Designing a minibinder for a probable nicotinate-nucleotide adenylyltransferase

The target was a probable nicotinate-nucleotide adenylyltransferase from the Patescibacteria group.

Target sequence: MNILLFGGAFDPPHLGHQLVIEPAFELLPEIDELWLLPCYRHTFDKSLTPAPHRLAMCRLLIQHLSSTINHRLRLCPIEIEHQTGGSTYQTWQLLHQESLDITFSFLIGSDQLASFPKWGYYQLLLKAMPFYVYPRADYPMTPLLPGMTALSSPTQIITNISSSLIKTRLRQKLSVTTLLLKTINRYIQLHDLYSDSHF

Starting minibinder sequence: RERAIELFRRFVEAEGVDFDELAEVFERFLDGLSPREERRLERRLERVLGDPERVERYWERFRASGGDDDELLIILAEINDLPPGQ

Predicted complex (target, then binder):
């Protein structure tokens, strides 16, 4: 079984995440499932919405992607459950020990390429599993280290949508309606998320 | 799977809503869960059923939405992922 890991804060999940998932399946027909891999944060870390909310919103994202893809999307809470503050290599070790018959690969945006050598144990990580790189606006698809493959298509949609952009628009009272799922917009309102403006 | 559906049926019947109308939404929600996550949801649903005030608050929200399937999905995500007492 071949599983593509898609790491992030998902704070909140947004259209930029959606526009990556379907092309990943189109360009990598060998993958069986894609797992959302939300990161952990300590309870007192104000930079990140608490994990239960991020997990709930990830489920709403998975439910929205109606088609054969919904049955192939999973939520992987392993970093939250083990309270890892560590490297993605540590996450791979945990996954590898629990699932010996599974082959993992990892999906990153081009915005991560310049800083990738700062990832803990990054050389071992590249030997442990393949990396796939999707394009982000204003971030070149270089440098590609050995073990990395560019995901390229003549029809791909490239955006600069990010959680930071979403939060900035909310603080400025600008609409995010077209950038977030209706259910995620409703969830944010119900739980009063991102309402606190820190100037 | 059968236990999760039975618990959801009890949750729906507590309000007198037609189970068949909501069954498809619930089954799609379950399809996005691992077996371990499904067992966790079973435990979460049992706790909710033991709290009539919480059951009533969820159904009040669902009715206020006009019976919107999206509101049910949000409620299910809350039951599954938020700590008790939310």
């Amino acid at each position: 079984m071949n599983i593509l890991l898609f790491g992030g804060a998902f704070d909140p999940p947004h259209l930029g995440h959606q526009l990556v998932i379907e092309p990943a399946f189109e360009l990598l027909p060998e993958i069986d499932e894609l797992w959302l891999l939300p990161c952990y944060r300590h309870t007192f870390d104000k930079s990140l919405t608490p994990a239960p909310h991020r997990l709930a919103m990830c489920r709403l994202l998975i439910q929205h992607l109606s088609s054969t893809i919904n049955h192939r999307l999973r939520l992987c809470p392993i970093e939250i459950e083990h309270q890892t503050g560590g490297s993605t290599y540590q996450t791979w070790q945990l996954l590898h020990q629990e699932s010996l018959d599974i082959t993992f690969s990892f999906l990153i945006g081009s915005d991560q390429l310049a800083s990738f050598p700062k990832w803990g144990y990054y050389q071992l990580l590249l030997k442990a599993m393949p990396f796939y790189v999707y394009p982000r606006a204003d971030y070149p698809m270089t440098p590609l280290l050995p073990g990395m493959t560019a995901l390229s298509s003549p029809t791909q949609i490239i955006t600069n949508i990010s959680s930071s952009l979403i939060k900035t628009r909310l603080r400025q009272k600008l609409s995010v309606t077209t950038l977030l799922l209706k259910t995620i917009n409703r969830y944010i309102q119900l739980h009063d998320l991102y309402s606190d403006s820190h100037f | 799977r059968e236990r999760a559906i039975e618990l959801f049926r009890r949750f729906v019947e507590a309000e007198g809503v037609d189970f068949d109308e909501l069954a498809e939404v619930f089954e799609r929600f379950l399809d996005g869960l691992s077996p371990r996550e499904e067992r966790r949801l079973e435990r979460r649903l049992e706790r909710v059923l033991g709290d009539p005030e919480r059951v009533e608050r969820y159904w009040e929200r669902f009715r206020a939405s006009g019976g919107d399937d999206d509101e049910l999905l949000i409620i299910l995500a809350e039951i599954n992922d938020l700590p008790p007492g939310q």

All structures and binding effects described here, however reasonable they look, were computed rather than measured.

With V17E and G50D in the binder, its predicted affinity for the target rose. Neither position 17, in a loop, nor position 50, in helix 3, made a lasting contact with the target before or after, and binder R28 lost its backbone hydrogen bond to target Q63. The contacts therefore did not explain the gain. This candidate became the parent sequence, on which new candidates were built until one improved on it.

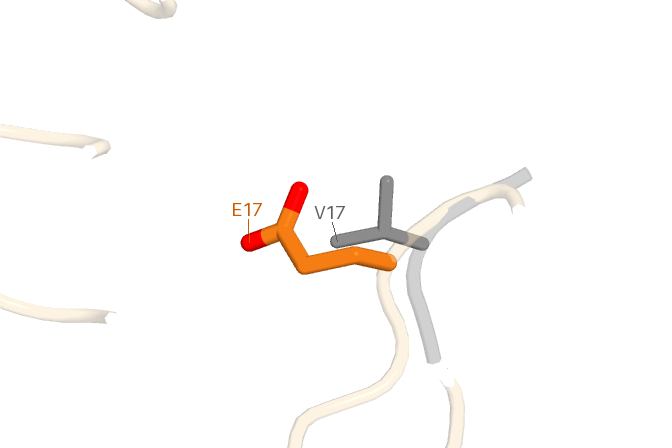
Binder change V17E, with no target residue near enough to draw; close-ups show old side chains in gray, new ones in orange and target residues in blue. Dashes in these pictures mark polar contacts in a single prediction; only those that persist from model to model count as bonds in the text.

The main finding for R28M with L33R was that the pair greatly weakened the modelled interaction. Binder R28 in helix 2 had only grazed target Q63, while loop residue L33 had rested against target R59. The candidate could not be placed reliably on the target. An arginine at 33 may have been repelled by R59, although its effect could not be separated from that of R28M.

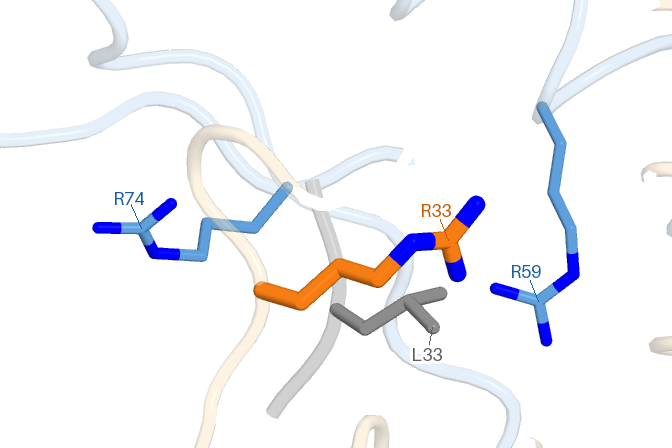
Binder change L33R, shown with target R59 and R74.

For predicted binding, F29P with D70K was very harmful. Binder F29 in helix 2 had lain against target R59, and D70 in helix 5 had formed a salt bridge with target K182 while touching T183. No dependable arrangement of the complex emerged. Either change could have been responsible, since proline tends to disrupt a helix and lysine would set a positive charge beside K182.

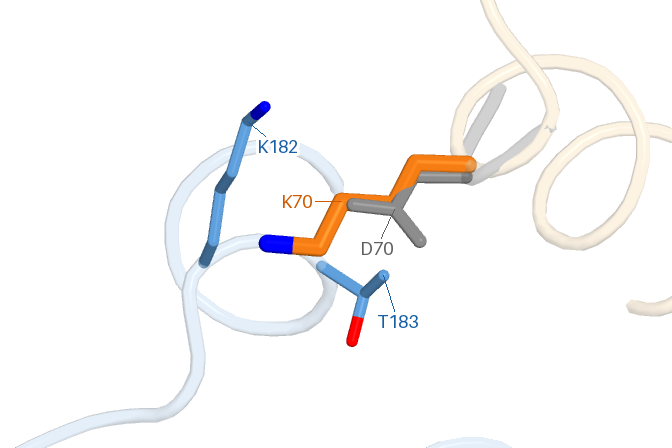
Binder change D70K, overlaid on the parent's pose, with target K182 and T183.

When G32Y and E78F were tried, binding dropped sharply in the model. Binder G32 in helix 2 had brushed target R59 and R74, and E78 in helix 5 had leaned on target H191 and hydrogen-bonded to it. The candidate's position on the target was uncertain. Tyrosine may have been too bulky for the glycine site, and a phenylalanine side chain could not supply the glutamate's hydrogen bond.

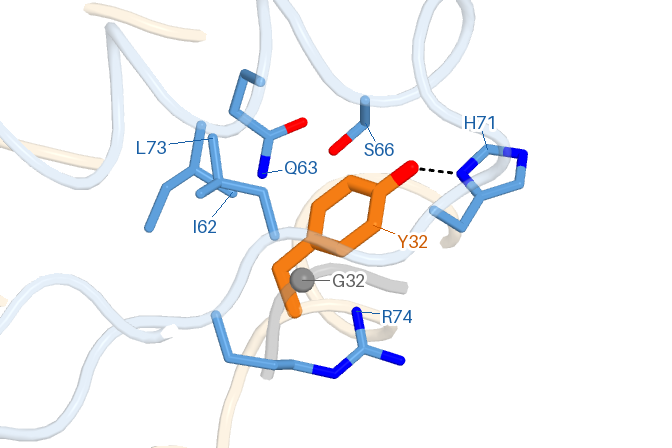
Binder change G32Y among target I62, Q63, S66, H71, L73 and R74.

E78Y and D81M, both in helix 5, were expected to leave the binder holding the target far less tightly. Binder Y78 touched target Y187 and H191 but lacked the hydrogen bond to H191. M81 kept the aspartate's contacts with target L55 and A56 but not its salt bridge to R59. Although binder G32 gained a backbone hydrogen bond to R59, loop residues L82 and P83 lost their hold on the target's P52 and H53 patch. These losses plausibly outweighed the new contacts.

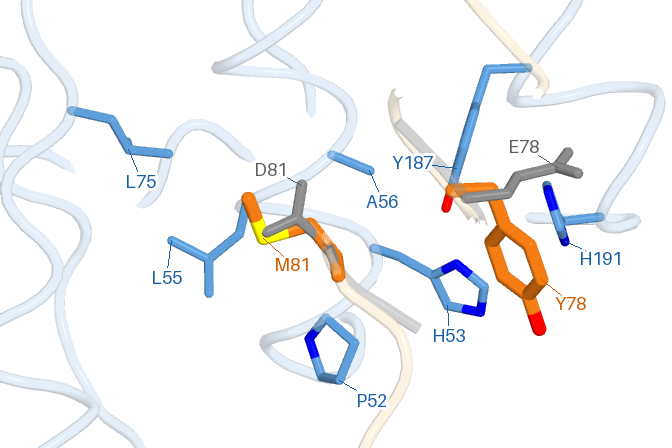
Binder changes D81M and E78Y, with target residues including L55, A56, Y187 and H191.

When the binder carried D70M and I74V in helix 5, its computed affinity fell. M70 lay against target K182, T183 and R186, but the salt bridges to K182 from binder D70 and D68 were gone. The shorter V74 kept target T183 and R186 and met Y187, as binder E78 now also did, but no longer reached L60. Lost charge pairing, poorer hydrophobic filling or both may have caused the decline.

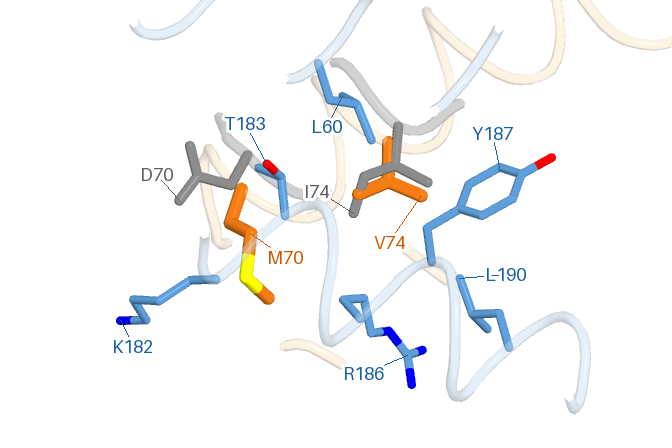
Binder changes I74V and D70M, with target L60, K182, T183, R186, Y187 and L190.

The point to note about L33F with E78K was that it severely weakened the predicted interaction. In the parent sequence, L33 had contacted target R59 and E78 had hydrogen-bonded to target H191; the candidate had no trustworthy binding geometry. Reversing the charge beside H191 was one possible cause, and crowding by the larger loop residue another.

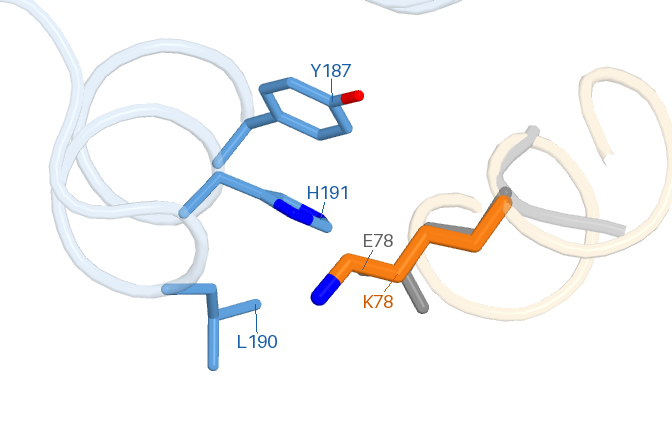
Binder change E78K, superimposed on the parent's pose, with target Y187, L190 and H191.

For binding as modelled, L73F with E78I was highly damaging. These helix 5 positions had contacted target Q63 and H191, respectively, and the new contacts could not be established. Isoleucine removed the polar group that had engaged H191, while the phenylalanine ring may have fitted poorly beside Q63.

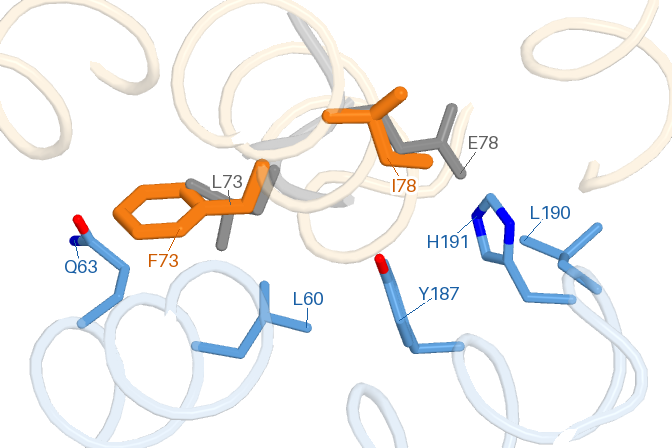
Binder changes E78I and L73F, laid over the parent's pose, with target L60, Q63, Y187, L190 and H191.

E78F and D81F were tried together, and computed binding fell steeply. Binder F81 kept target L55 and A56 and spread onto P52, R59 and L75, F78 met target Y187 and H191, and the backbone of binder G32 gained a hydrogen bond to R59. However, the salt bridge from 81 to R59 and the hydrogen bond from 78 to H191 both disappeared. Broader packing apparently did not compensate for losing the two together.

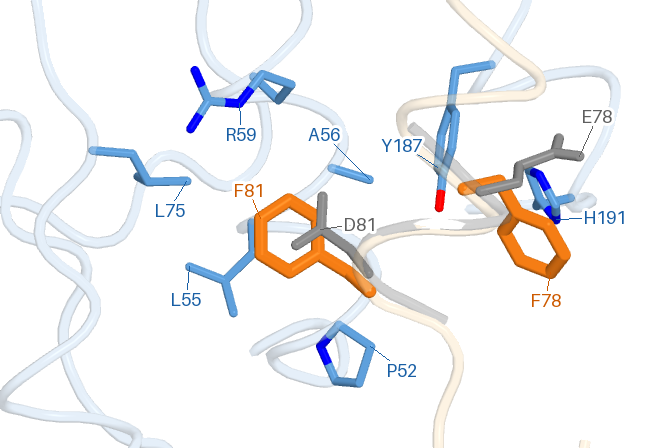
Binder changes D81F and E78F, with target P52, L55, A56, R59, L75, Y187 and H191.

By prediction, D31Y and E78Q left the binder gripping the target much less tightly. In helix 2, position 31 exchanged a backbone hydrogen bond to target R74 for contact with target H71. Binder Q78 still hydrogen-bonded to target H191, though it no longer packed against it. Keeping that bond was thus insufficient here; the glutamate's charge or fit, or the link to R74, may also have mattered.

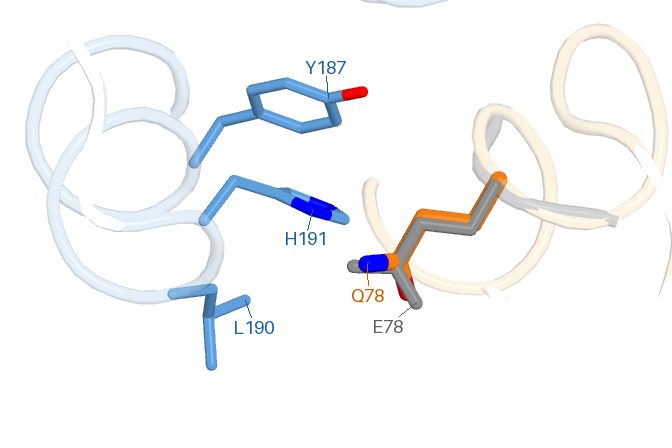
Binder change E78Q beside target Y187, L190 and H191.

With F29R and L82R in place, the binder's predicted affinity fell a long way. R29 touched target Q63 but put a positive charge near R59, where the phenylalanine had packed. Loop residue R82 only skimmed target P52 and H53, on which the leucine had rested. Binder L33 also lost target R59, and D68 its salt bridge to target K182. Repulsion and lost packing were likely contributors, even though binder R61 no longer sat near the similarly charged target R186.

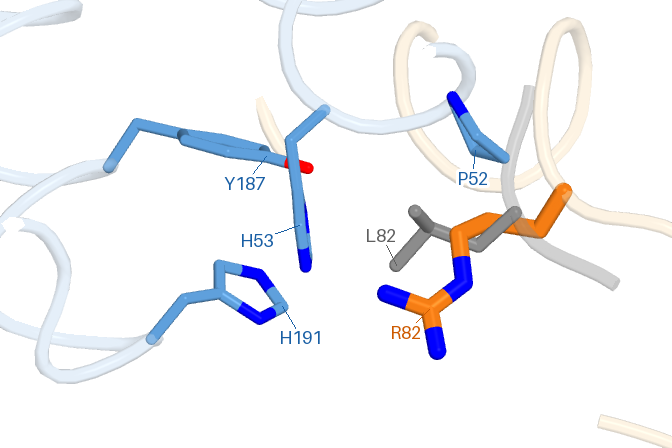
Binder change L82R, with target P52, H53, Y187 and H191.

The essential result for A77L with L82R was a much weaker computed interaction. Binder A77 in helix 5 had fitted against target A56 and L60, and L82 against P52 and H53. The candidate found no well-defined placement. Leucine may have overfilled the alanine's space, and arginine may have been a poor substitute for a nonpolar contact at 82.

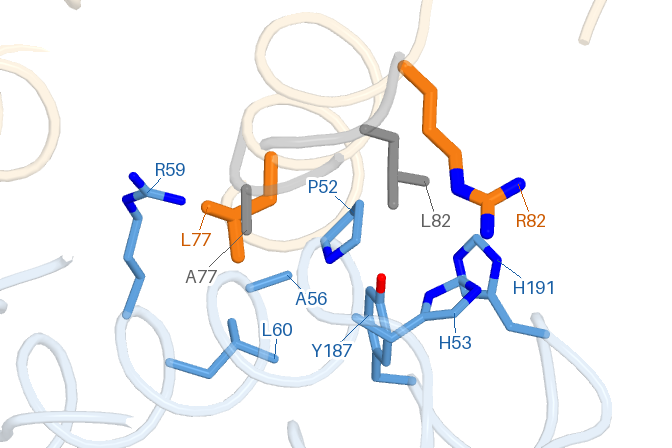
Binder changes A77L and L82R, with target residues including P52, H53, A56, R59 and L60.

For predicted binding to the target, N80E with D81Y was strongly beneficial. In helix 5, N80 had scarcely reached target R59, and E80 made no persistent contact. Binder Y81 retained target L55 and A56, extended to L75 and replaced the salt bridge to R59 with a hydrogen bond. The backbone of binder G32 also bonded to R59. Tyrosine seemed suited to this mixed site, offering a ring to the leucines and a polar group to the arginine, but its effect was not isolated from N80E. Both changes joined V17E and G50D in the new parent sequence.

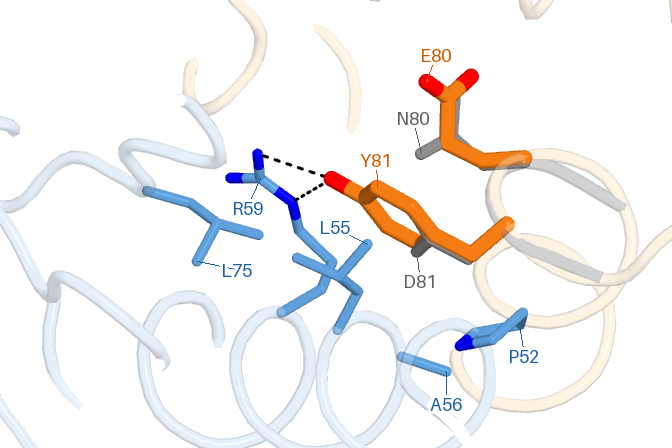
Binder changes D81Y and N80E, with target P52, L55, A56, R59 and L75.

On trying E71W and Y81D, the model showed a large drop in binding. In helix 5, W71 traded a salt bridge with target R186 for packing against R186 and L190, while binder D68 and D70 took up pairing with R186. D81 recovered its salt bridge to target R59 but lost L75. The bond from binder G32 to R59 and the contact of L82 with target P52 also vanished. The result fitted a useful role for the tyrosine, though E71W could have shared the blame.

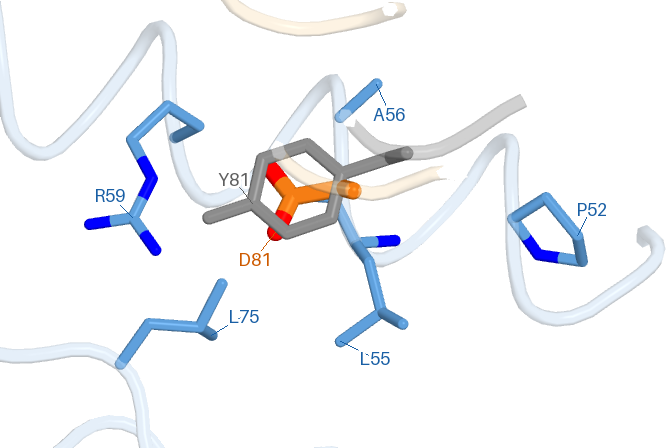
Binder change Y81D, with target P52, L55, A56, R59 and L75.

Y81L and L82V were expected to leave the binder attached about as tightly as before. L81 packed against target L55, A56 and R59 without the tyrosine's hydrogen bond or its reach to L75. V82 kept target P52 but not H53; binder Q86 gained P52, and A77 lost target A56. This suggested that hydrophobic packing at 81 could serve without the hydrogen bond. The parent sequence kept Y81 and L82.

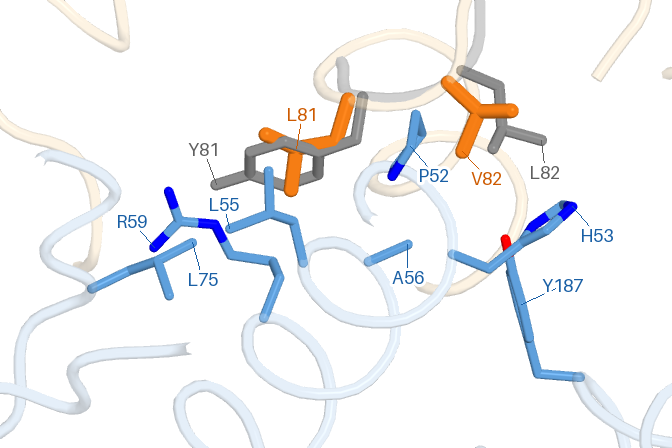
Binder changes Y81L and L82V, with target residues including P52, H53, L55, A56, R59 and L75.

Once the binder carried G32D and A77E, its modelled affinity fell markedly. D32 kept the backbone bond to target R59, touched I62 and added hydrogen bonds to S66 and H71. E77 contacted target A56, R59 and L60, as the alanine had. Elsewhere, binder F29 lost R59, and L82 lost target P52 and H53. A larger, charged residue against nonpolar A56 and L60 may have been costly, and either change may have shifted the binder.

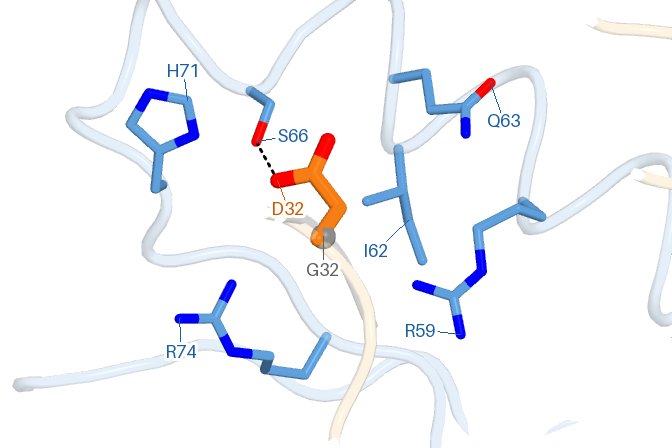
Binder change G32D among target R59, I62, Q63, S66, H71 and R74.

The finding for I74S with L82M was that the pair greatly weakened the predicted interaction. Binder I74 had packed against target L60, T183 and R186, whereas S74 made only glancing contact with L60 and Y187. M82 preserved the contacts with target P52 and H53. Binder Y81 lost target A56, while D68 gained a salt bridge to R186. The missing hydrophobic bulk at 74 seemed the likelier cause, though it was not tested alone.

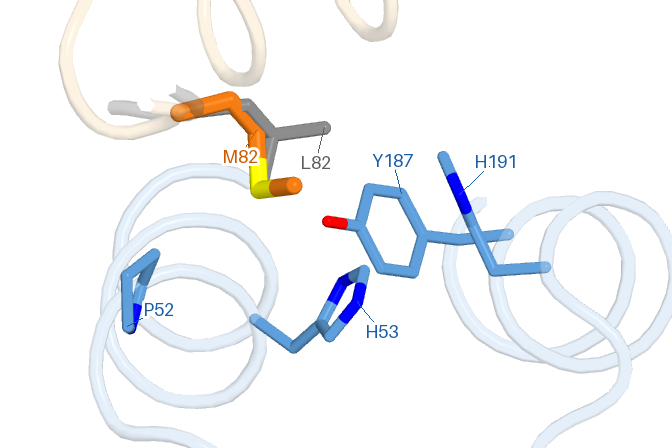
Binder change L82M, with target P52, H53, Y187 and H191.

The best design overall carried V17E, G50D, N80E and D81Y. It was predicted to bind far better than the starting minibinder, and its interface was modelled with confidence.

Final sequence: RERAIELFRRFVEAEGEDFDELAEVFERFLDGLSPREERRLERRLERVLDDPERVERYWERFRASGGDDDELLIILAEIEYLPPGQ

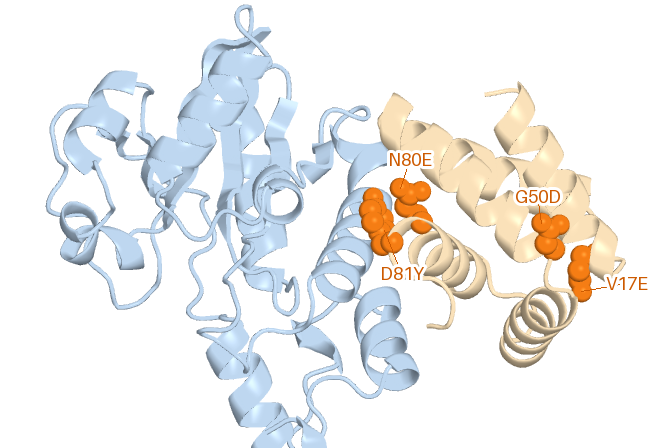
The whole final complex, with the target in pale blue, the binder in pale orange and side chains that differ from the start as orange spheres.

The predictions favored an interface carried mainly by binder helix 5, although the changes came in pairs and each positional preference remained an inference. The preferred helix had a substantial hydrophobic residue at 74 against target L60, T183 and R186, a small alanine at 77 against A56 and L60, and glutamate at 78 beside H191. Every candidate that replaced E78 fared far worse. At 81, tyrosine or leucine suited the surface formed by target L55, A56 and R59 when binder E78 and E80 were present; methionine and phenylalanine were seen only alongside the loss of E78.

Around this helix, the predictions favored nonpolar binder residues at 29 and 33 against target R59, glycine at 32 with its backbone bonded to R59, and a nonpolar residue at 82 that joined P83 on target P52. Acidic binder residues E37 and E71 paired with target R59 and R186, and binder R36 with target E81. The predictions argued against new positive charges near target R59, K182 or H191, proline in helix 2, bulk or charge at 32 and 77, a smaller residue at 74, and arginine at 82.